# Mutational analysis of a nanobody designed against cytosolic carboxypeptidase 1-like protein

The target was cytosolic carboxypeptidase 1-like protein from Boreoeutheria.

Target sequence (possibly a single domain): MSKLKVVSEKSLTNNSRIVGLLAQLEKINTESAESDNARYVTSKILHLAQSQEKTRREMTAKGSTGMEVLLSTLENTKDLQTTLNILCILVELVSAGKFC

Starting nanobody (numbered sequentially along the chain): EVQLVESGGGVVQPGGSLRLSCAASGFTISSAIMYWYRQAAGIERELIASIGWSGGTLYADSVKGRFTISRDNSENTMYLQMNSLRAEDTGLYYCVKQLRRDELEGGIRGVWGQGTLVTVSS

All structures and effects on binding were computational predictions, and none was measured.

1. Predicted effect on affinity, R100F: strongly detrimental. In the starting nanobody, which served as the first template, CDR3 residue Arg100 formed a salt bridge with target Glu75. The variant could not be placed confidently on the target. Either the lost charge or the rigid, nonpolar ring may have been responsible, and the mutation was discarded.

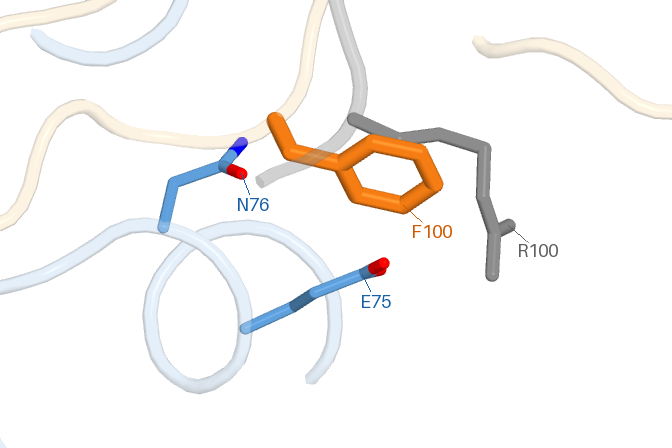
R100F overlaid on the template pose near target Glu75 and Asn76, with the old side chain in gray, the new one in orange and target residues in blue. Dashes in these pictures mark polar contacts in a single prediction; the text follows the consensus of the predictions, so the two can differ.

2. I108Y was a predicted loss for binding. Ile108 in CDR3 only grazed target Ser32, yet the tyrosine variant had no reliable binding mode. So slight a contact did not explain the result, although the larger ring may have been hard to accommodate. Ile108 was retained.

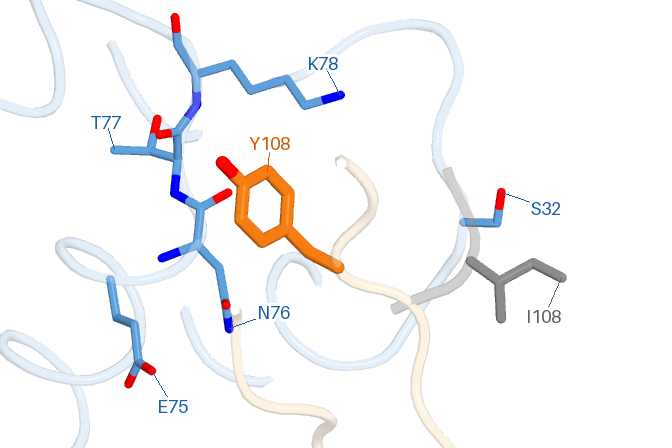
I108Y overlaid on the template pose, with target Ser32 and Glu75 to Lys78.

3. The S54D variant was predicted to lose much of its affinity. Ser54 in CDR2 hydrogen-bonded to target Glu68 through both its backbone and its hydroxyl. Aspartate would put a negative charge beside that carboxylate in place of a donor, a likely reason that no dependable complex emerged. The template was unchanged.

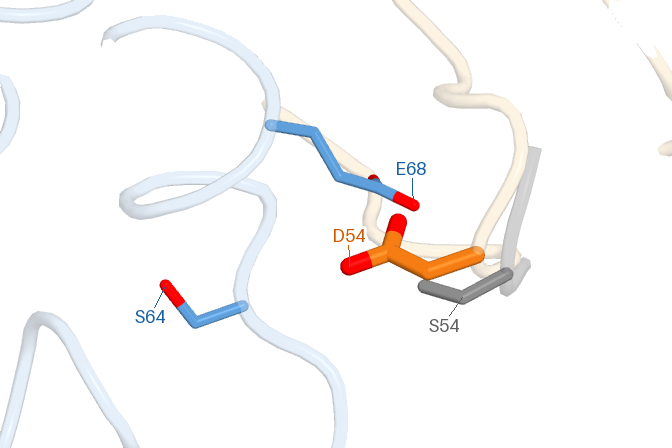
S54D overlaid on the template pose, with target Ser64 and Glu68.

4. Computed effect on affinity, S50D/G56A: strongly detrimental. In CDR2, Ser50 hydrogen-bonded to target Glu26, while Gly56 lightly brushed target Gly63, Ser64 and Thr65. The variant's placement was uncertain. Repulsion between Asp50 and target Glu26 was plausible, but could not be separated from the effect of the added methyl group at position 56. Neither mutation was kept.

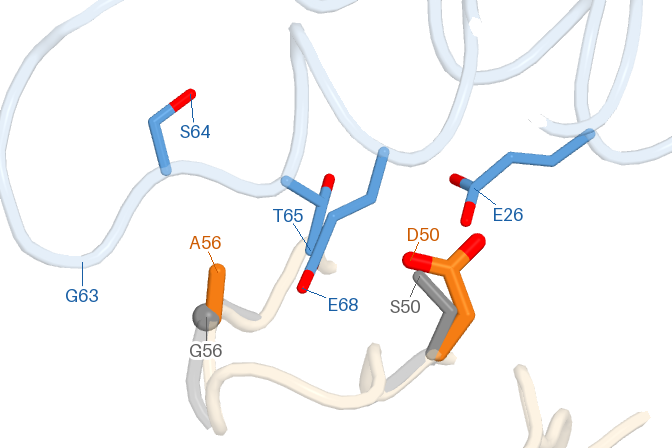
S50D/G56A overlaid on the template pose, with target Glu26, Gly63 to Thr65 and Glu68.

5. R109S was a modelled loss for binding. Arg109 in CDR3 hydrogen-bonded to the backbone of target Ile28 and lay along the target from Ile28 to Glu31. Serine was probably too short to span this stretch. The variant gave no trustworthy pose and was set aside.

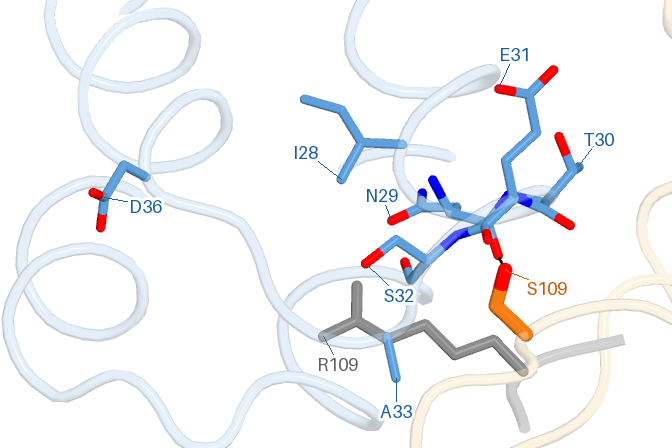
R109S with target Ile28 to Ala33 and Asp36.

6. The G52T variant was predicted to gain affinity. Gly52 in CDR2 had scarcely reached target Thr65 and Glu68, whereas threonine rested against both and hydrogen-bonded to Glu68. It apparently filled a small gap while offering the carboxylate another donor. Elsewhere, binder Arg101 shifted its packing from target Glu75 to Lys78, and packing was lost between Ile33 and target Glu68 and between Arg109 and target Ile28. This variant became the template.

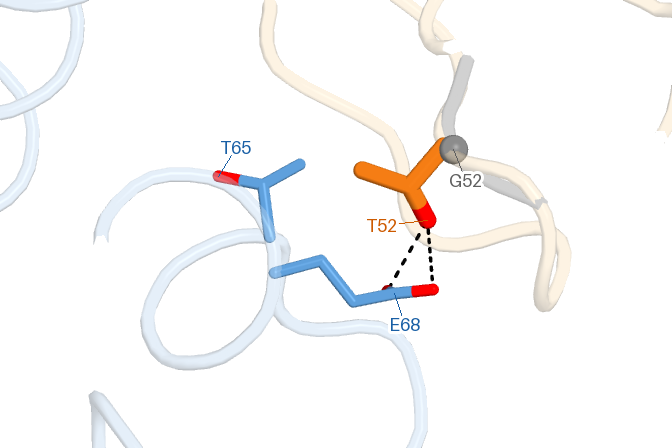
G52T with target Thr65 and Glu68.

7. Expected effect on affinity, E105R: detrimental. Neither side chain at this CDR3 position touched the target consistently, so direct contacts did not explain the result. The charge reversal may have acted indirectly, since binder Tyr37 lost its hold on target Glu31 and binder Leu58 parted from target Leu22. Glu105 was retained.

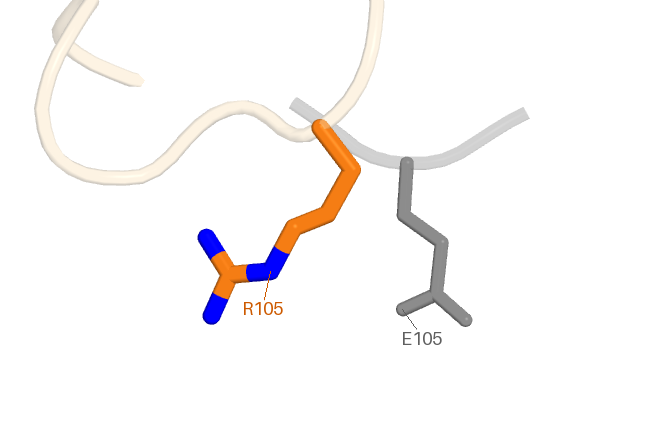
E105R, with no target residue near enough to be drawn.

8. T52D was a large predicted loss for binding. Thr52 had contacted target Thr65 and hydrogen-bonded to target Glu68, but the aspartate variant could not be positioned reliably. As in step 3, a carboxylate replaced a hydroxyl next to Glu68, which suggested charge repulsion. Thr52 stayed in the template.

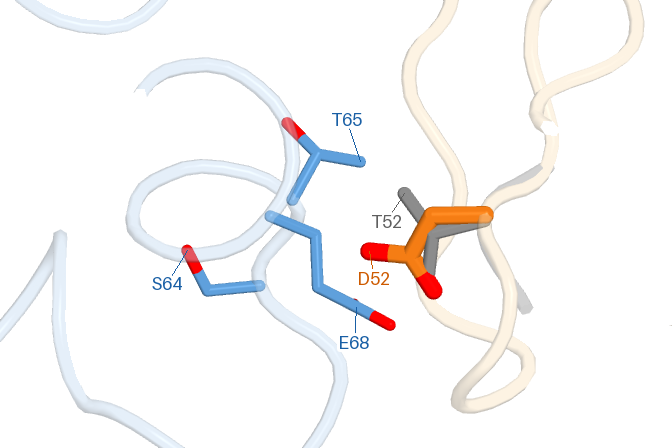
T52D overlaid on the template pose, with target Ser64, Thr65 and Glu68.

9. The T57S/R100T variant was expected to lose affinity. In CDR2, the main-chain hydrogen bond between Thr57 and target Gly63 gave way to glancing contact. Thr100, short and neutral, only skimmed target Glu75 and Asn76 where arginine had made a salt bridge. Other CDR3 contacts rearranged, with Leu104 meeting target Asn76 and Gln98 leaving target Asn29. The cost could not be assigned to either mutation, and both were dropped.

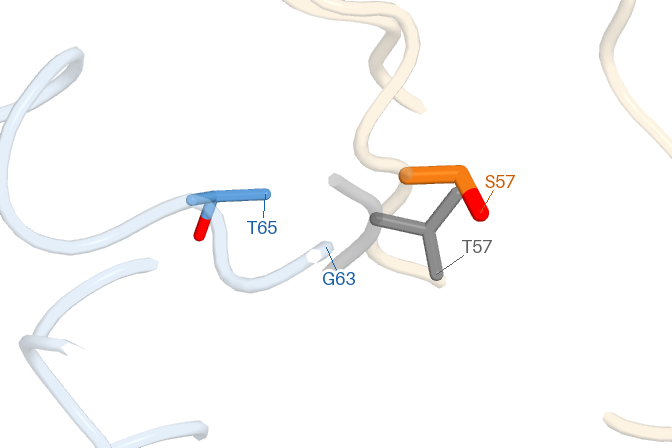
T57S with target Gly63 and Thr65.

10. Modelled effect on affinity, W53H: strongly detrimental. Trp53 in CDR2 lay against target Glu68 and hydrogen-bonded to it through the side chain, whereas His53 engaged it only through the backbone. The smaller imidazole probably could not match the indole's combination of a broad surface and a well-placed donor. Trp53 was retained.

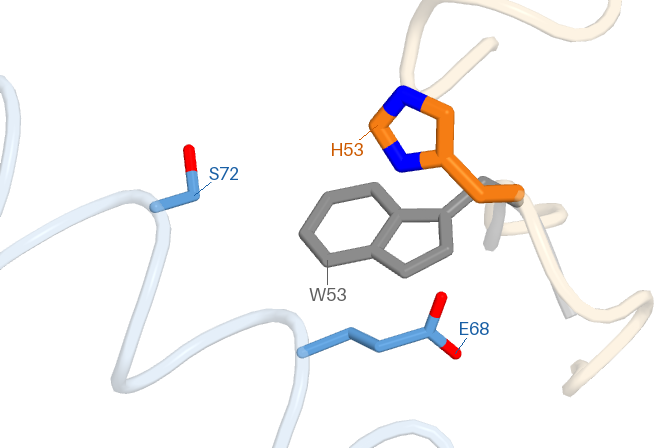
W53H with target Glu68 and Ser72.

11. S54M was a large computed loss for binding. Methionine removed the hydroxyl that had bonded to target Glu68, and the complex was no longer modelled with confidence. With both an acidic and a nonpolar replacement faring badly, binder position 54 appeared to need a small hydrogen-bond donor. The serine was kept.

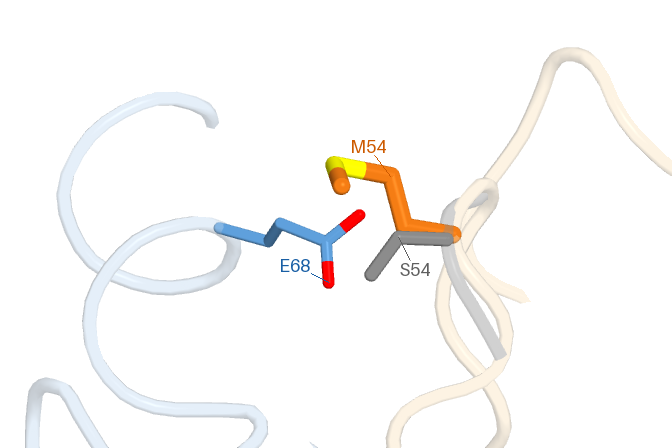
S54M with target Glu68.

12. The W53I/I108G variant was predicted to lose affinity sharply. Isoleucine could not reproduce the side-chain hydrogen bond from Trp53 to target Glu68, while Ile108 had no persistent target contact in this template. No convincing pose was obtained. Step 10 made the loss of tryptophan a plausible cause, although glycine could also have loosened CDR3. Both mutations were discarded.

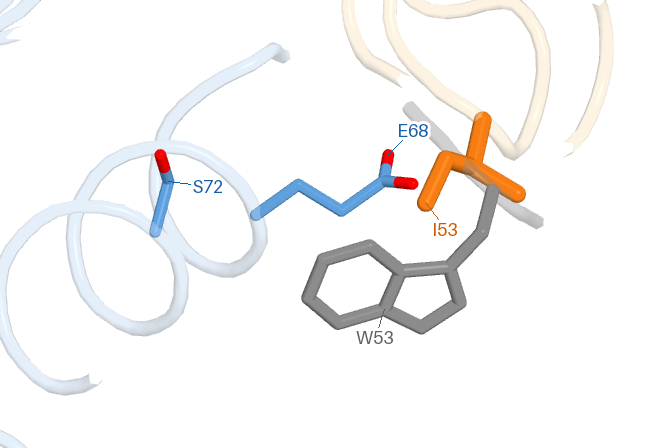
W53I with target Glu68 and Ser72.

13. Predicted effect on affinity, L104M/G110A: beneficial. In CDR3, Met104 reached target Asn76 where leucine had made no lasting contact, and Ala110 settled against target Thr30, which glycine had only grazed. Closer packing at either site could have contributed. Binder Arg101 gained packing and backbone-mediated hydrogen bonds with target Glu75. The Arg100 salt bridge to that glutamate disappeared, suggesting that it was dispensable here, and hydrogen bonds from Tyr37 to target Glu31 and from Gln98 to the target Ser72 side chain were also lost. Both mutations joined G52T in the template.

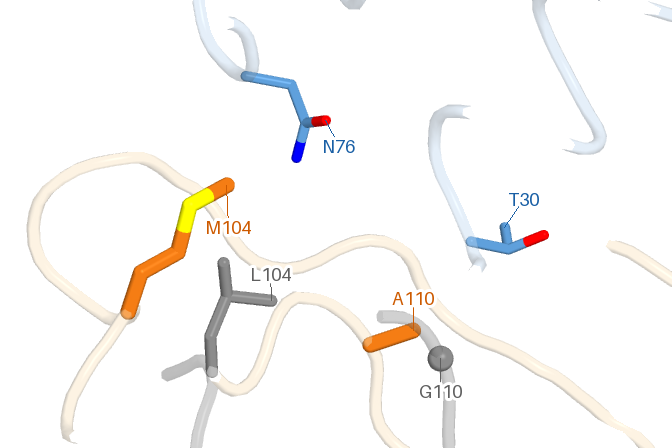
L104M/G110A with target Thr30 and Asn76.

14. Y35H/R101M was a large modelled loss for binding. Tyr35 in CDR1 had covered target Glu26 and Thr30, and Arg101 had engaged target Glu75. Histidine offered less surface, and the methionine side chain could not donate a hydrogen bond to the target backbone. Either deficit might explain why the variant lacked a credible pose. The template was unchanged.

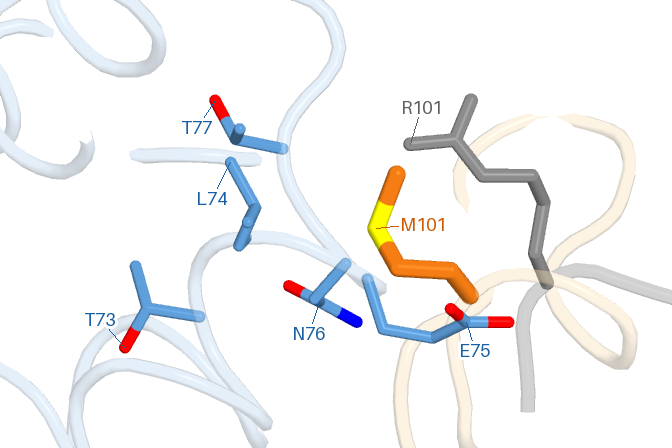
R101M overlaid on the template pose, with target Thr73 to Thr77.

15. The S50T/R109I variant was computed to lose much of its affinity. Ser50 had bonded to target Glu26, and Arg109 to target Asn76 and the Ile28 backbone. In the variant the nanobody shifted, leaving Thr50 faintly touching target Val91 and Ile109 against target Thr60, Leu93 and Val94. Binder Trp53 also lost its hydrogen bond to target Glu68. The new, largely nonpolar contacts apparently did not compensate for the polar ones, and neither mutation was kept.

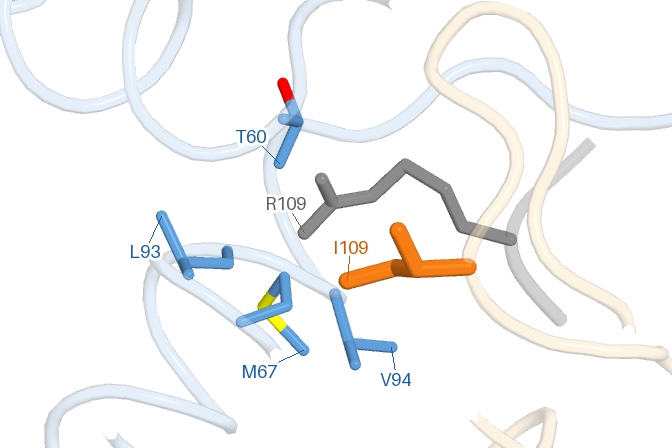
R109I with target Thr60, Met67, Leu93 and Val94, with the template overlaid on the variant's pose.

16. Computed effect on affinity, T52L/A110G: strongly detrimental. Leu52 still lay against target Thr65 and Glu68 but lacked threonine's hydrogen bond, and the return to Gly110 left little contact with target Thr30. Binder Trp53 lost its bond to target Glu68, while binder Leu58 exchanged target Val19 and Leu22 for Thr65. The bulkier leucine may have displaced CDR2, although its effect was not isolated. Thr52 and Ala110 were retained.

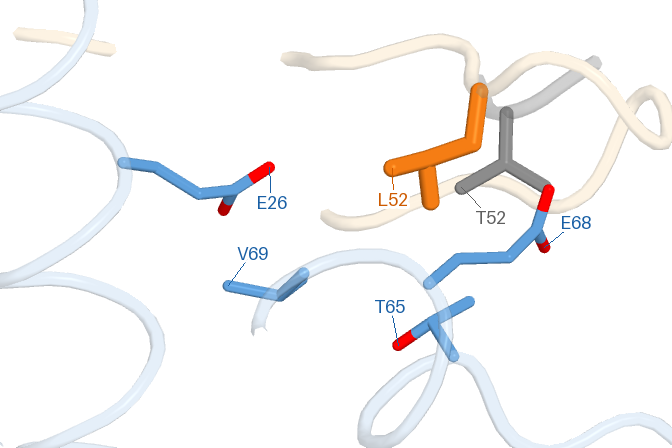
T52L with target Glu26, Thr65, Glu68 and Val69.

17. Y35R/R109K was an expected loss for binding. Arg35 formed a salt bridge with target Glu26 and a hydrogen bond to target Thr30, but gave up tyrosine's packing against Thr30. Lys109 preserved the bond to the target Ile28 backbone but not that to Asn76. Binder Tyr37 lost its hydrogen bond to target Thr30, and binder Val96 and Leu47 withdrew from target Thr30 and Glu26, respectively. The new charge pair seemingly did not offset the poorer fit, and the variant was set aside.

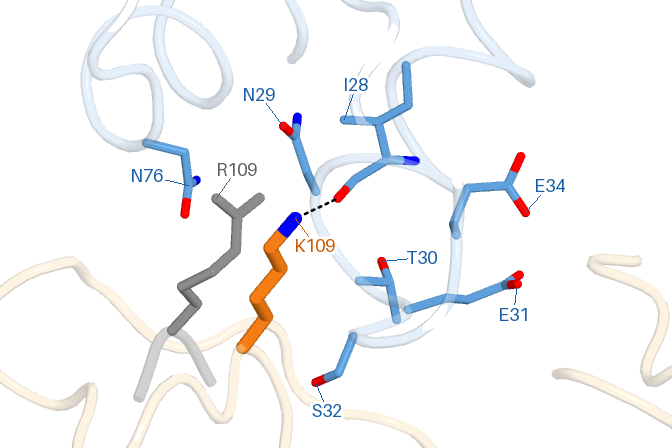
R109K with target Ile28 to Ser32, Glu34 and Asn76.

18. The G56E/R109Y variant was predicted to suffer a large drop in affinity. Gly56 had just skirted target Gly63 to Thr65, and Arg109 had linked target Ile28 and Asn76. The variant's position could not be established. Glutamate may have crowded CDR2 or brought unfavorable charge to an acidic surface, and tyrosine may have been unable to replace arginine's hydrogen bonds. Neither was carried forward.

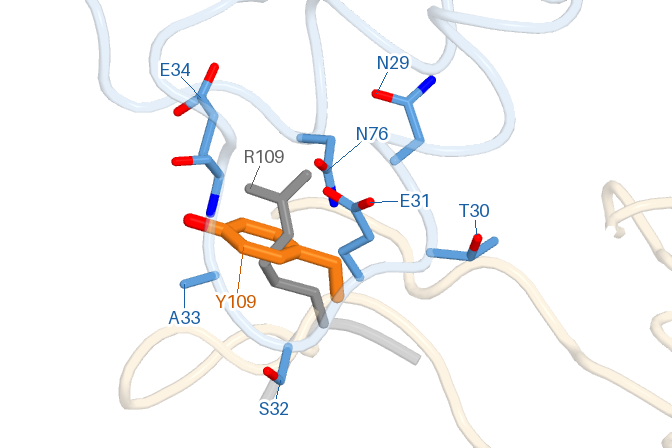
R109Y overlaid on the template pose, with target Asn29 to Glu34 and Asn76.

19. Effect on affinity, S31T: none expected. Neither serine nor threonine at this CDR1 position made a stable target contact, consistent with tolerance of a conservative change. Binder Gln98 switched its hydrogen bond from the backbone to the side chain of target Ser72, and binder Arg101 lost its hydrogen bonds with target Glu75. The template was kept.

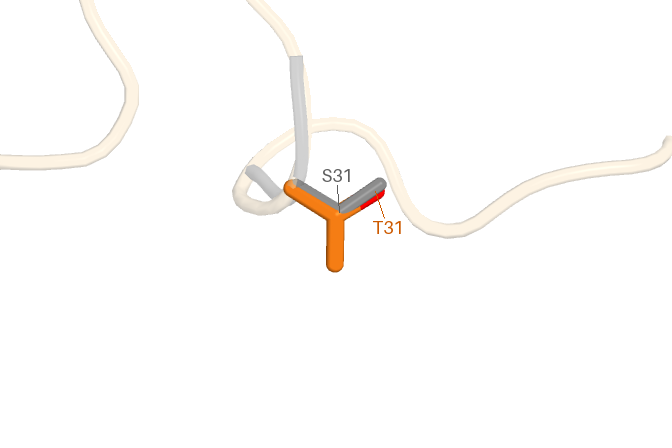
S31T, with no target residue near enough to be drawn.

The best design was the template from step 13, carrying G52T/L104M/G110A. It was predicted to bind far better than the starting nanobody, and its interface was modelled with moderate confidence.

Final sequence: EVQLVESGGGVVQPGGSLRLSCAASGFTISSAIMYWYRQAAGIERELIASITWSGGTLYADSVKGRFTISRDNSENTMYLQMNSLRAEDTGLYYCVKQLRRDEMEGGIRAVWGQGTLVTVSS

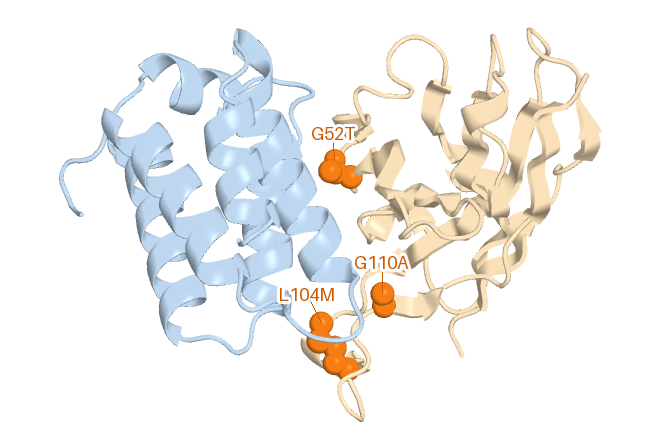
The final complex, with the target in pale blue, the nanobody in pale orange and the G52T/L104M/G110A side chains as orange spheres.

Taken together, the predictions favored neutral hydrogen-bond donors facing the target's glutamates. Binder Thr52, Trp53 and Ser54 converged on target Glu68, with small hydroxyl side chains preferred at positions 52 and 54 and the large indole at 53. Target Glu26 accepted a hydrogen bond from binder Ser50 and was flanked by binder Tyr35 and Leu47. Target Thr30 was surrounded by aromatic and small nonpolar side chains from binder Tyr35, Tyr37, Val96 and Ala110, while binder Leu58 covered the hydrophobic target patch of Val19, Leu22 and Ala23.

In CDR3, the predictions favored arginine at position 109, long enough to link the target Ile28 backbone with Asn76, and favored Met104 and Ala110 as a pair. Binder Gln98 and Arg101 supplied hydrogen bonds to the backbone of target Ser72 and Glu75, respectively. Variants lacking Arg100 fared worse, although its salt bridge was absent from the final model.

The predicted gains came from modest changes at positions that had made little or no contact. The changes to avoid were acidic residues beside target Glu68, removal of the CDR2 donors and shortening of Arg109 to serine. Replacements at binder positions 35, 50, 56, 57 and 101 were also disfavored, but were tested only alongside other mutations. Finally, I108Y and E105R indicated that added bulk or reversed charge in CDR3 could lower predicted affinity even where the original residue hardly met the target.